Researcher: The target is a GSKIP domain-containing protein from Flavobacteriales: MRWIENIPNKNFTINVYRHQEHYILKFEAGPMEQTYKIPMGLRPDLEAATQILTPEFLEEVRLQFNSMYLSLKKELDKS

The starting nanobody, numbered sequentially, is: QVQLQESGGGLVQAGESLRLSCAASGGTLSRYTVGWFRQAPGKEREFVASIIWSRGSTYAMDFVKGRFTISRDNSKNTLYLQMNSLKPEDTAVYYCAASGLRLLVMEPELYDYWGQGTQVTVSS

Folding the sequences together gives this model.
């Protein structure tokens, strides 16, 4: 897996990698990560791959992190 | 783990300034988003501002934008809220809180650790 770049964002750490025939977009938010593997057959270059980073998509990623954290916290709080 | 203690509240006149402090002990804040909430009598706790400690990214609600500034001092493990041009509607108990979800979190249920609060009263 080869790192390509960090995409600036005030909320997330967003890193782009290349692995085999995919672009890998990795979001990090504390104890959790979301990874999106994008076939180059669908998005043939970096610019095309990063076009998925719309405001609407980023808001969905944020809400998913919120839900993931609540689920994790609920299990950790049982102890 | 981390314990939070607010200070700096008090009684002030409209138009004056206050600086709130939130000292952390029992751990560093470097893995957290840290923020300020407030609760006026008879109202729900509302989000004021937050900062992702490691990144320095901040967000503040529109009703305080331009008047309140959130900041941090890593060496003192302390969060600040500089409150300028205070209005009577800013009267509330102010709480600091920390979340392990390292995003600009606005939702109080996503915050894990809470201070006990400091009263701010703004008279007209």
């Amino acid at each position: 897996m080869r790192w390509i770049e960090n995409i600036p964002n005030k909320n997330f750490t967003i890193n782009v990698y290349r692995h085999q025939e995919h672009y890998i977009l990795k979001f990090e938010a504390g104890p959790m990560e979301q990874t999106y593997k994008i076939p180059m057959g669908l998005r043939p270059d970096l610019e095309a791959a990063t076009q998925i980073l719309t405001p609407e998509f980023l808001e969905e990623v944020r809400l998913q992190f919120n839900s993931m954290y609540l689920s994790l916290k609920k299990e950790l709080d049982k102890s | 783990q981390v314990q939070l203690q607010e200070s700096g509240g008090g009684l002030v006149q409209a138009g004056e300034s206050l600086r709130l402090s939130c000292a952390a002990s029992g751990g560093t804040l470097s893995r957290y988003t840290v923020g300020w909430f407030r609760q006026a009598p008879g109202k729900e706790r509302e989000f004021v501002a937050s900062i992702i400690w490691s990144r320095g990214s901040t967000y503040a609600m529109d009703f305080v934008k331009g008047r309140f500034t959130i900041s941090r001092d890593n060496s003192k493990n302390t969060l600040y809220l500089q409150m300028n041009s205070l209005k009577p509607e800013d009267t509330a108990v102010y709480y600091c809180a920390a979340s392990g979800l390292r995003l600009l979190v606005m939702e109080p249920e996503l915050y894990d650790y809470w201070g006990q609060g400091t009263q701010v009263t703004v008279s007209s």

Modeller: Every structure and binding effect here is computed, not measured.

Researcher: How do the binder swaps L to T at position 103, E to D at 107 and L to F at 110 affect binding?

Modeller: Predicted binding drops sharply, with no reliable pose. In the starting CDR3, L103 lies against target N11, F12, A29 and F65, E107 pairs with target R62, and L110 meets the target's helix. Shortening the first two may put their partners out of reach.

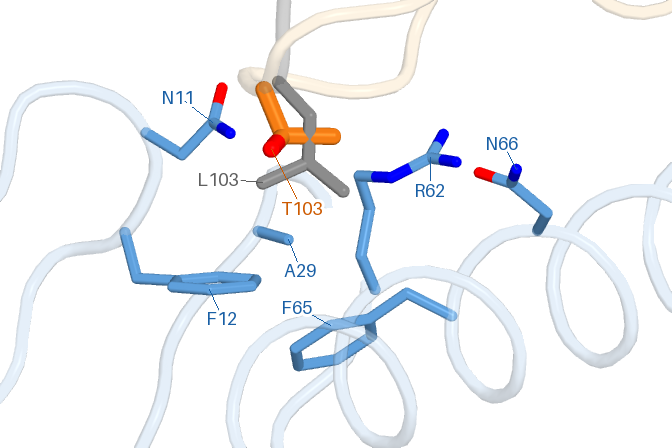
L103T on the earlier pose near N11, F12 and F65, with the old side chain gray, the new orange and target residues blue. In every panel, a dashed line is a polar contact in that particular model; the text goes by what most predictions agree on, which may be fewer bonds.

Researcher: Would G to Q at 100 with L to S at 101 bind less well?

Modeller: Yes, less well by prediction, and the pose is uncertain. Binder L101 covers target A29, F65, N66 and Y69, a largely nonpolar patch that serine probably cannot fill.

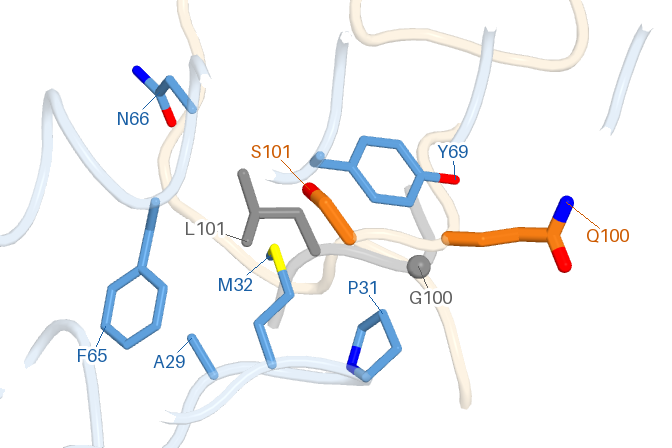
L101S and G100Q near target F65 and Y69.

Researcher: Are R to P at 102 and L to I at 110 tolerated?

Modeller: Yes, and predicted affinity improves, making this the running best. Proline adds target A29 to arginine's G30 contact and may stiffen the loop. Isoleucine keeps leucine's hold on target N66, Y69 and L70. Either could account for the gain, which comes despite losses elsewhere, including binder L101's contact with A29.

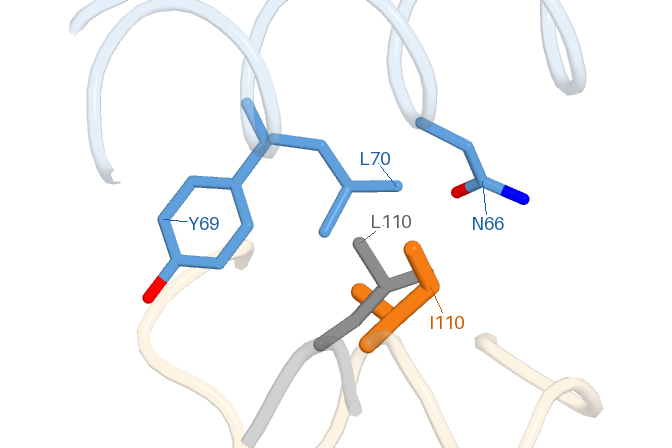
L110I against target N66, Y69 and L70.

Researcher: What about L to D at 103, M to D at 106 and I to V at 110?

Modeller: Computed binding falls steeply, without a dependable pose. Binder M106 only grazes target R62, but aspartate at 103 would put charge beside target F12 and F65, which is probably costly.

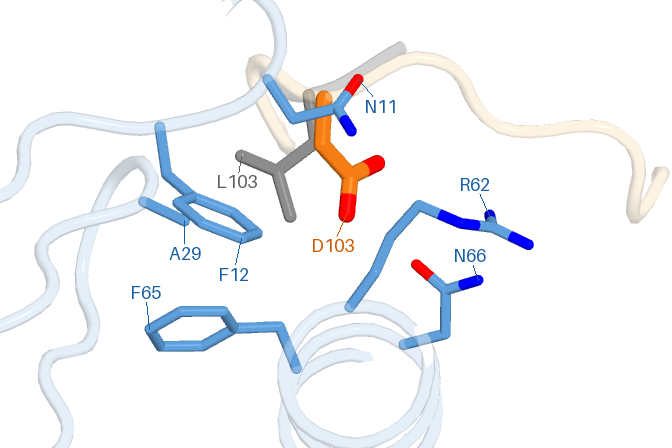
L103D near target F12 and F65.

Researcher: Would R to H at 55, L to V at 104 and V to P at 105 weaken binding?

Modeller: Yes, greatly in the prediction, and placement is unclear. In CDR2, R55 hydrogen-bonds to target T13 and N9's backbone, a reach histidine may lack. Proline could also distort the neighbouring backbone bond from binder 104 to target N11.

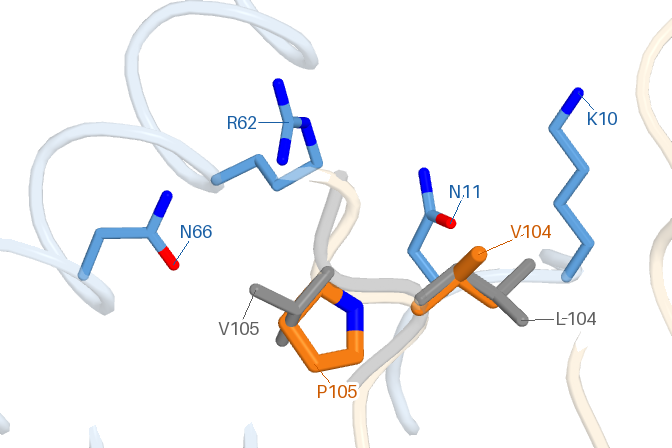
L104V and V105P near target N11 and N66.

Researcher: Can the binder take G to F at 100 and D to W at 112?

Modeller: No, much predicted affinity is lost and no clear pose emerges. Binder D112 hydrogen-bonds to target Y69 and forms a salt bridge with K73. Tryptophan cannot supply that charge, and both swaps add bulk.

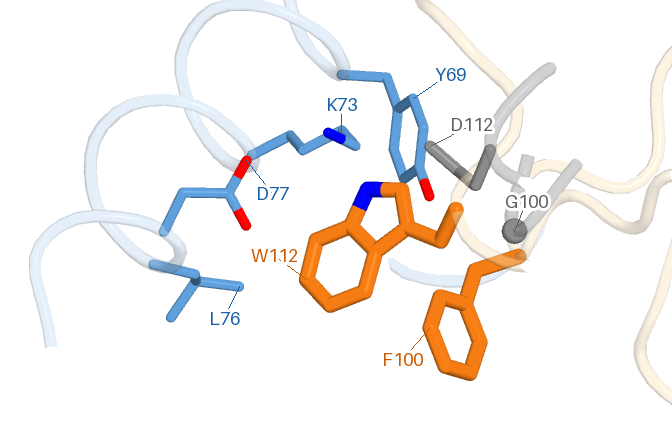
D112W and G100F near target Y69 and K73.

Researcher: What is the effect of G to I at 100 with L to K at 104?

Modeller: Expected binding decreases, with the pose unresolved. Binder G100 bonds through its backbone to target Y69, which a branched side chain might hinder. Lysine would bring positive charge near target K10 and R62.

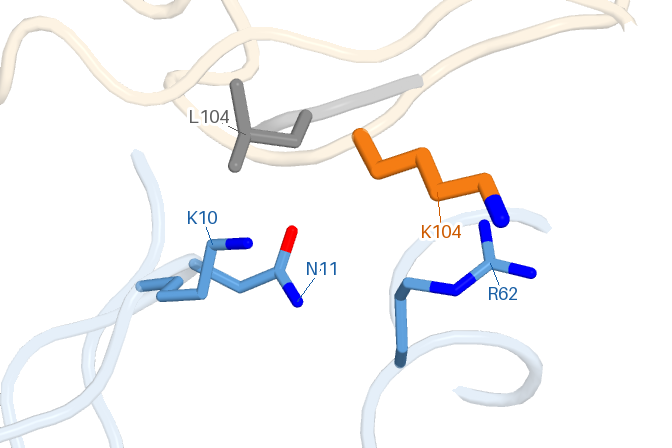
L104K near target K10, N11 and R62.

Researcher: Would L to Q at 103, L to Y at 104 and V to A at 105 bind less well?

Modeller: No, it is predicted to bind better and becomes the running best. Glutamine still meets target F12 and F65, gives up N11 and A29, and hydrogen-bonds to N66 and R62's backbone. Its length and neutral amide may offer what threonine and aspartate cannot. Binder Y104 keeps the backbone bond to N11, adds one to R62 and leans on that arginine, while A105 stays peripheral. The credit cannot be divided.

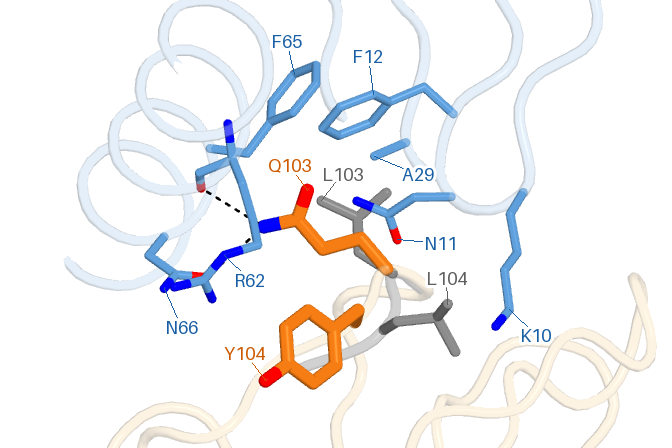
L103Q and L104Y near target N11, R62, F65 and N66.

Researcher: Are G to R at 100, Y to L at 104 and I to V at 110 tolerated?

Modeller: No, modelled affinity is lost. Arginine bonds to target Y69 but sits close to the like-charged K73. Leucine gives up target R62, retaining only N11. Valine keeps isoleucine's partners, so the first two swaps are likelier causes.

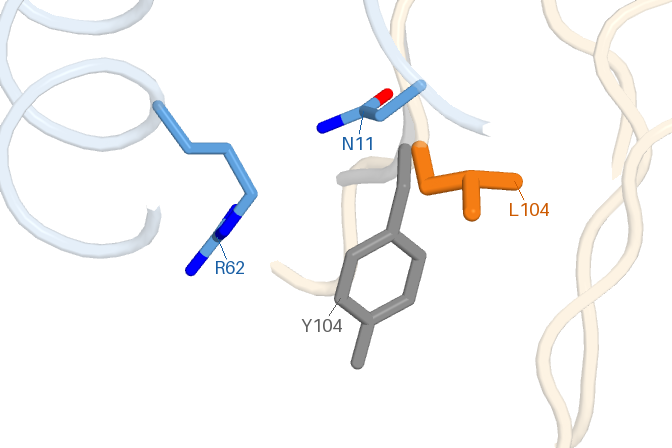
Y104L near target N11 and R62.

Researcher: How do L to T at 101 and A to M at 105 fare?

Modeller: Predicted binding decreases greatly, with no trustworthy pose. Threonine is probably too short and polar to replace leucine against target F65 and Y69, and methionine adds bulk where alanine just brushes the helix.

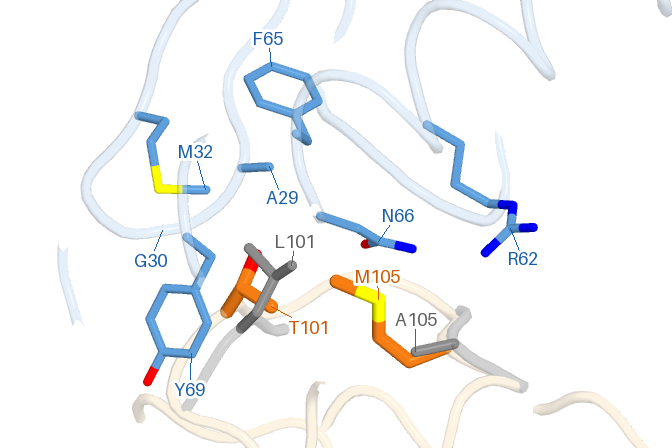
L101T and A105M near target R62, F65 and Y69.

Researcher: Would T to E at 58, Y to E at 104 and A to V at 105 weaken binding?

Modeller: No, predicted binding improves, and this becomes the running best. All three keep their contacts: binder 58 with target K10, 104 with N11 and R62, and 105 only marginally with the helix. Binder Y59 gains a hydrogen bond to K10's backbone, and I110 regains contact with target Y69. The glutamates may suit the positive K10 and R62, though neither forms a salt bridge.

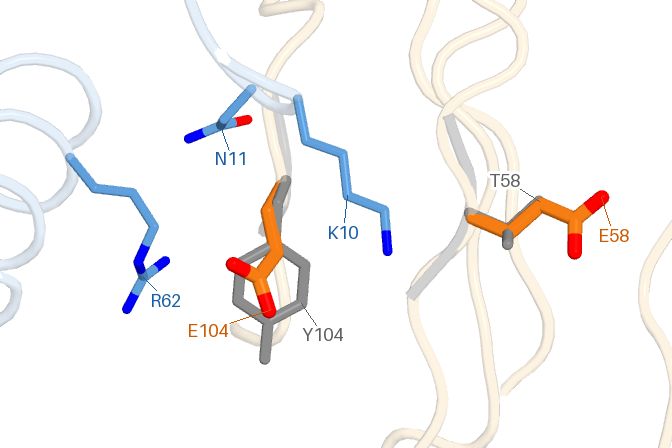
Y104E and T58E near target K10, N11 and R62.

Researcher: Does affinity survive P to V at 102, V to T at 105 and E to F at 107?

Modeller: No, the computed loss is large. Valine drops target A29, threonine makes no lasting contact, and phenylalanine forfeits glutamate's salt bridge with target R62 and hydrogen bond to N66. CDR2 also loses bonds to target K10.

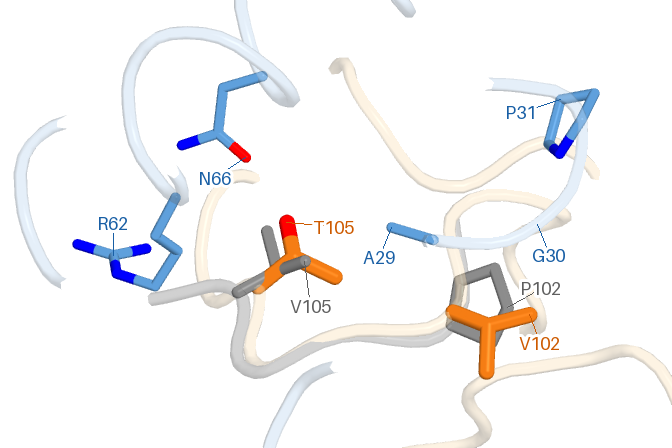
P102V and V105T near target A29, G30 and R62.

Researcher: What follows from I to V at 52, L to Y at 101 and E to D at 104?

Modeller: A large predicted decrease, with no settled pose. Binder I52 is marginal. Tyrosine may be too big for leucine's place beside target F65, and aspartate may lie less well along R62.

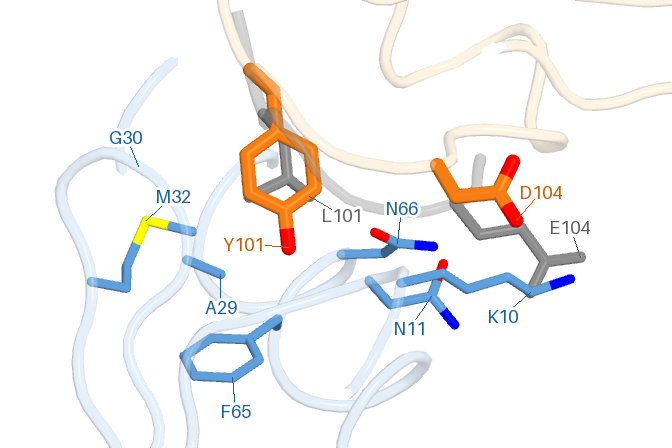
L101Y and E104D near target N11, F65 and N66.

Researcher: Would G to Y at 100, L to K at 101 and P to G at 102 bind less well?

Modeller: Yes, far less well in the model, despite new contacts. Tyrosine rests on target P31 and Y69. Lysine hydrogen-bonds to target G30, R62 and N66, but brings its charge close to R62's. Glycine loses proline's contacts with target A29 and G30 and may loosen the loop.

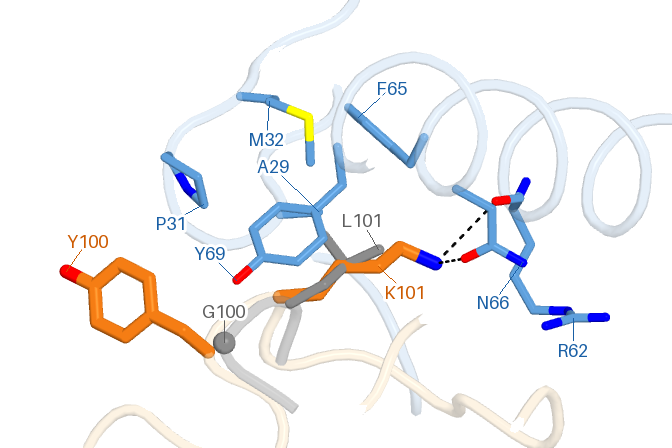
L101K and G100Y near target P31, R62, F65 and Y69.

Researcher: Are R to E at 55, Y to N at 59 and I to S at 110 tolerated?

Modeller: No, predicted affinity falls heavily. Arginine's bonds to target T13 and the backbone of N9, K10 and F12 vanish, as does tyrosine's grip on K10. Serine bonds to target N66 but abandons Y69 and L70. A new salt bridge from binder E104 to K10 does not compensate.

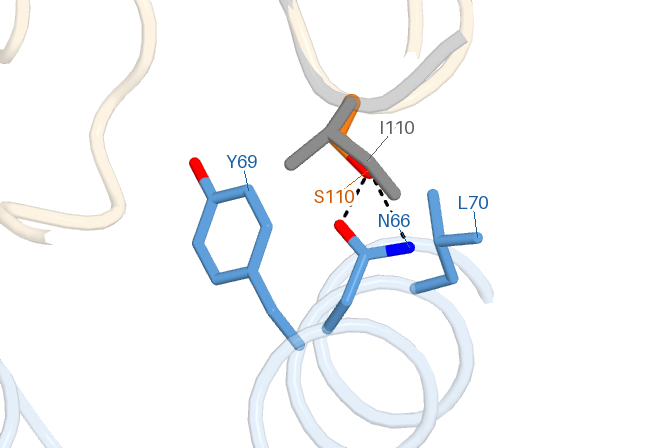
I110S near target N66, Y69 and L70.

Researcher: And I to F at 52, G to A at 100 and V to S at 105?

Modeller: Expected binding is much weaker, and the pose is undetermined. Binder 52 and 105 hardly engage the target, so their contacts explain little. Even alanine might disturb glycine's backbone bond to target Y69, or phenylalanine might crowd CDR2.

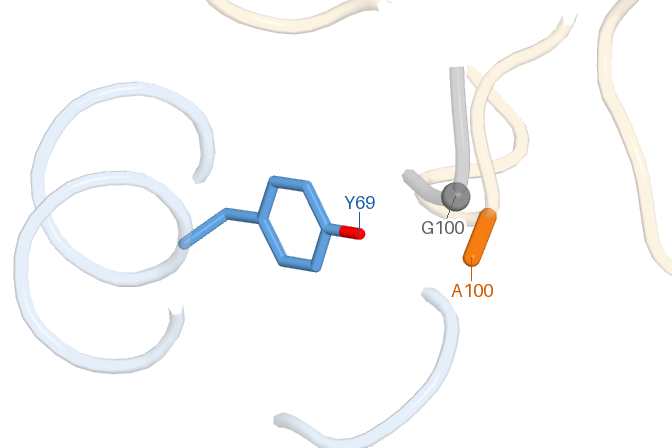
G100A beside target Y69.

Researcher: Which design is best overall?

Modeller: The one carrying E58, P102, Q103, E104 and I110, with V105 restored. It is predicted to bind far better than the start, with moderate confidence in its interface: QVQLQESGGGLVQAGESLRLSCAASGGTLSRYTVGWFRQAPGKEREFVASIIWSRGSEYAMDFVKGRFTISRDNSKNTLYLQMNSLKPEDTAVYYCAASGLPQEVMEPEIYDYWGQGTQVTVSS

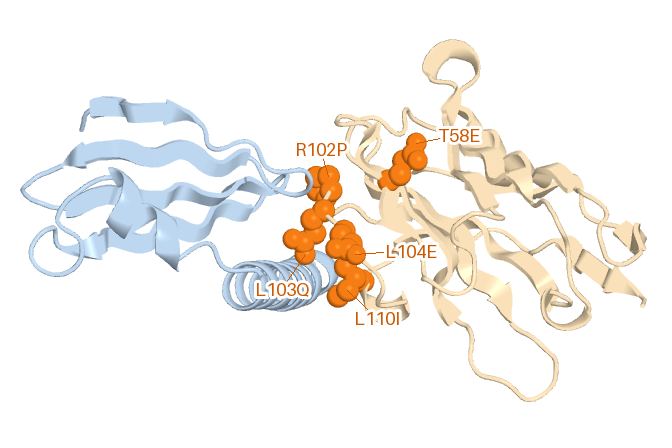
The final complex, target pale blue and binder pale orange, with side chains differing from the start as orange spheres.

Researcher: What does this target want from a binder?

Modeller: The predictions favor a CDR3 fitted along the target's helix. That means medium aliphatic side chains, L101 against target F65 and Y69 and I110 against Y69 and L70, with P102 at A29 and G30. Long, neutral Q103 reaches R62 and N66, while glutamate or tyrosine at 104 lies along R62. Acidic E107 and D112 pair with target R62 and K73. In CDR2, R55, S57, E58 and Y59 hydrogen-bond to the target's stretch from N9 to T13.

The predictions disfavor replacing G100 or L101, short polar residues at 103 or 110, positive charge near target R62 or K73, and removing R55 or the salt bridges. Since every variant combines swaps, each preference remains an inference.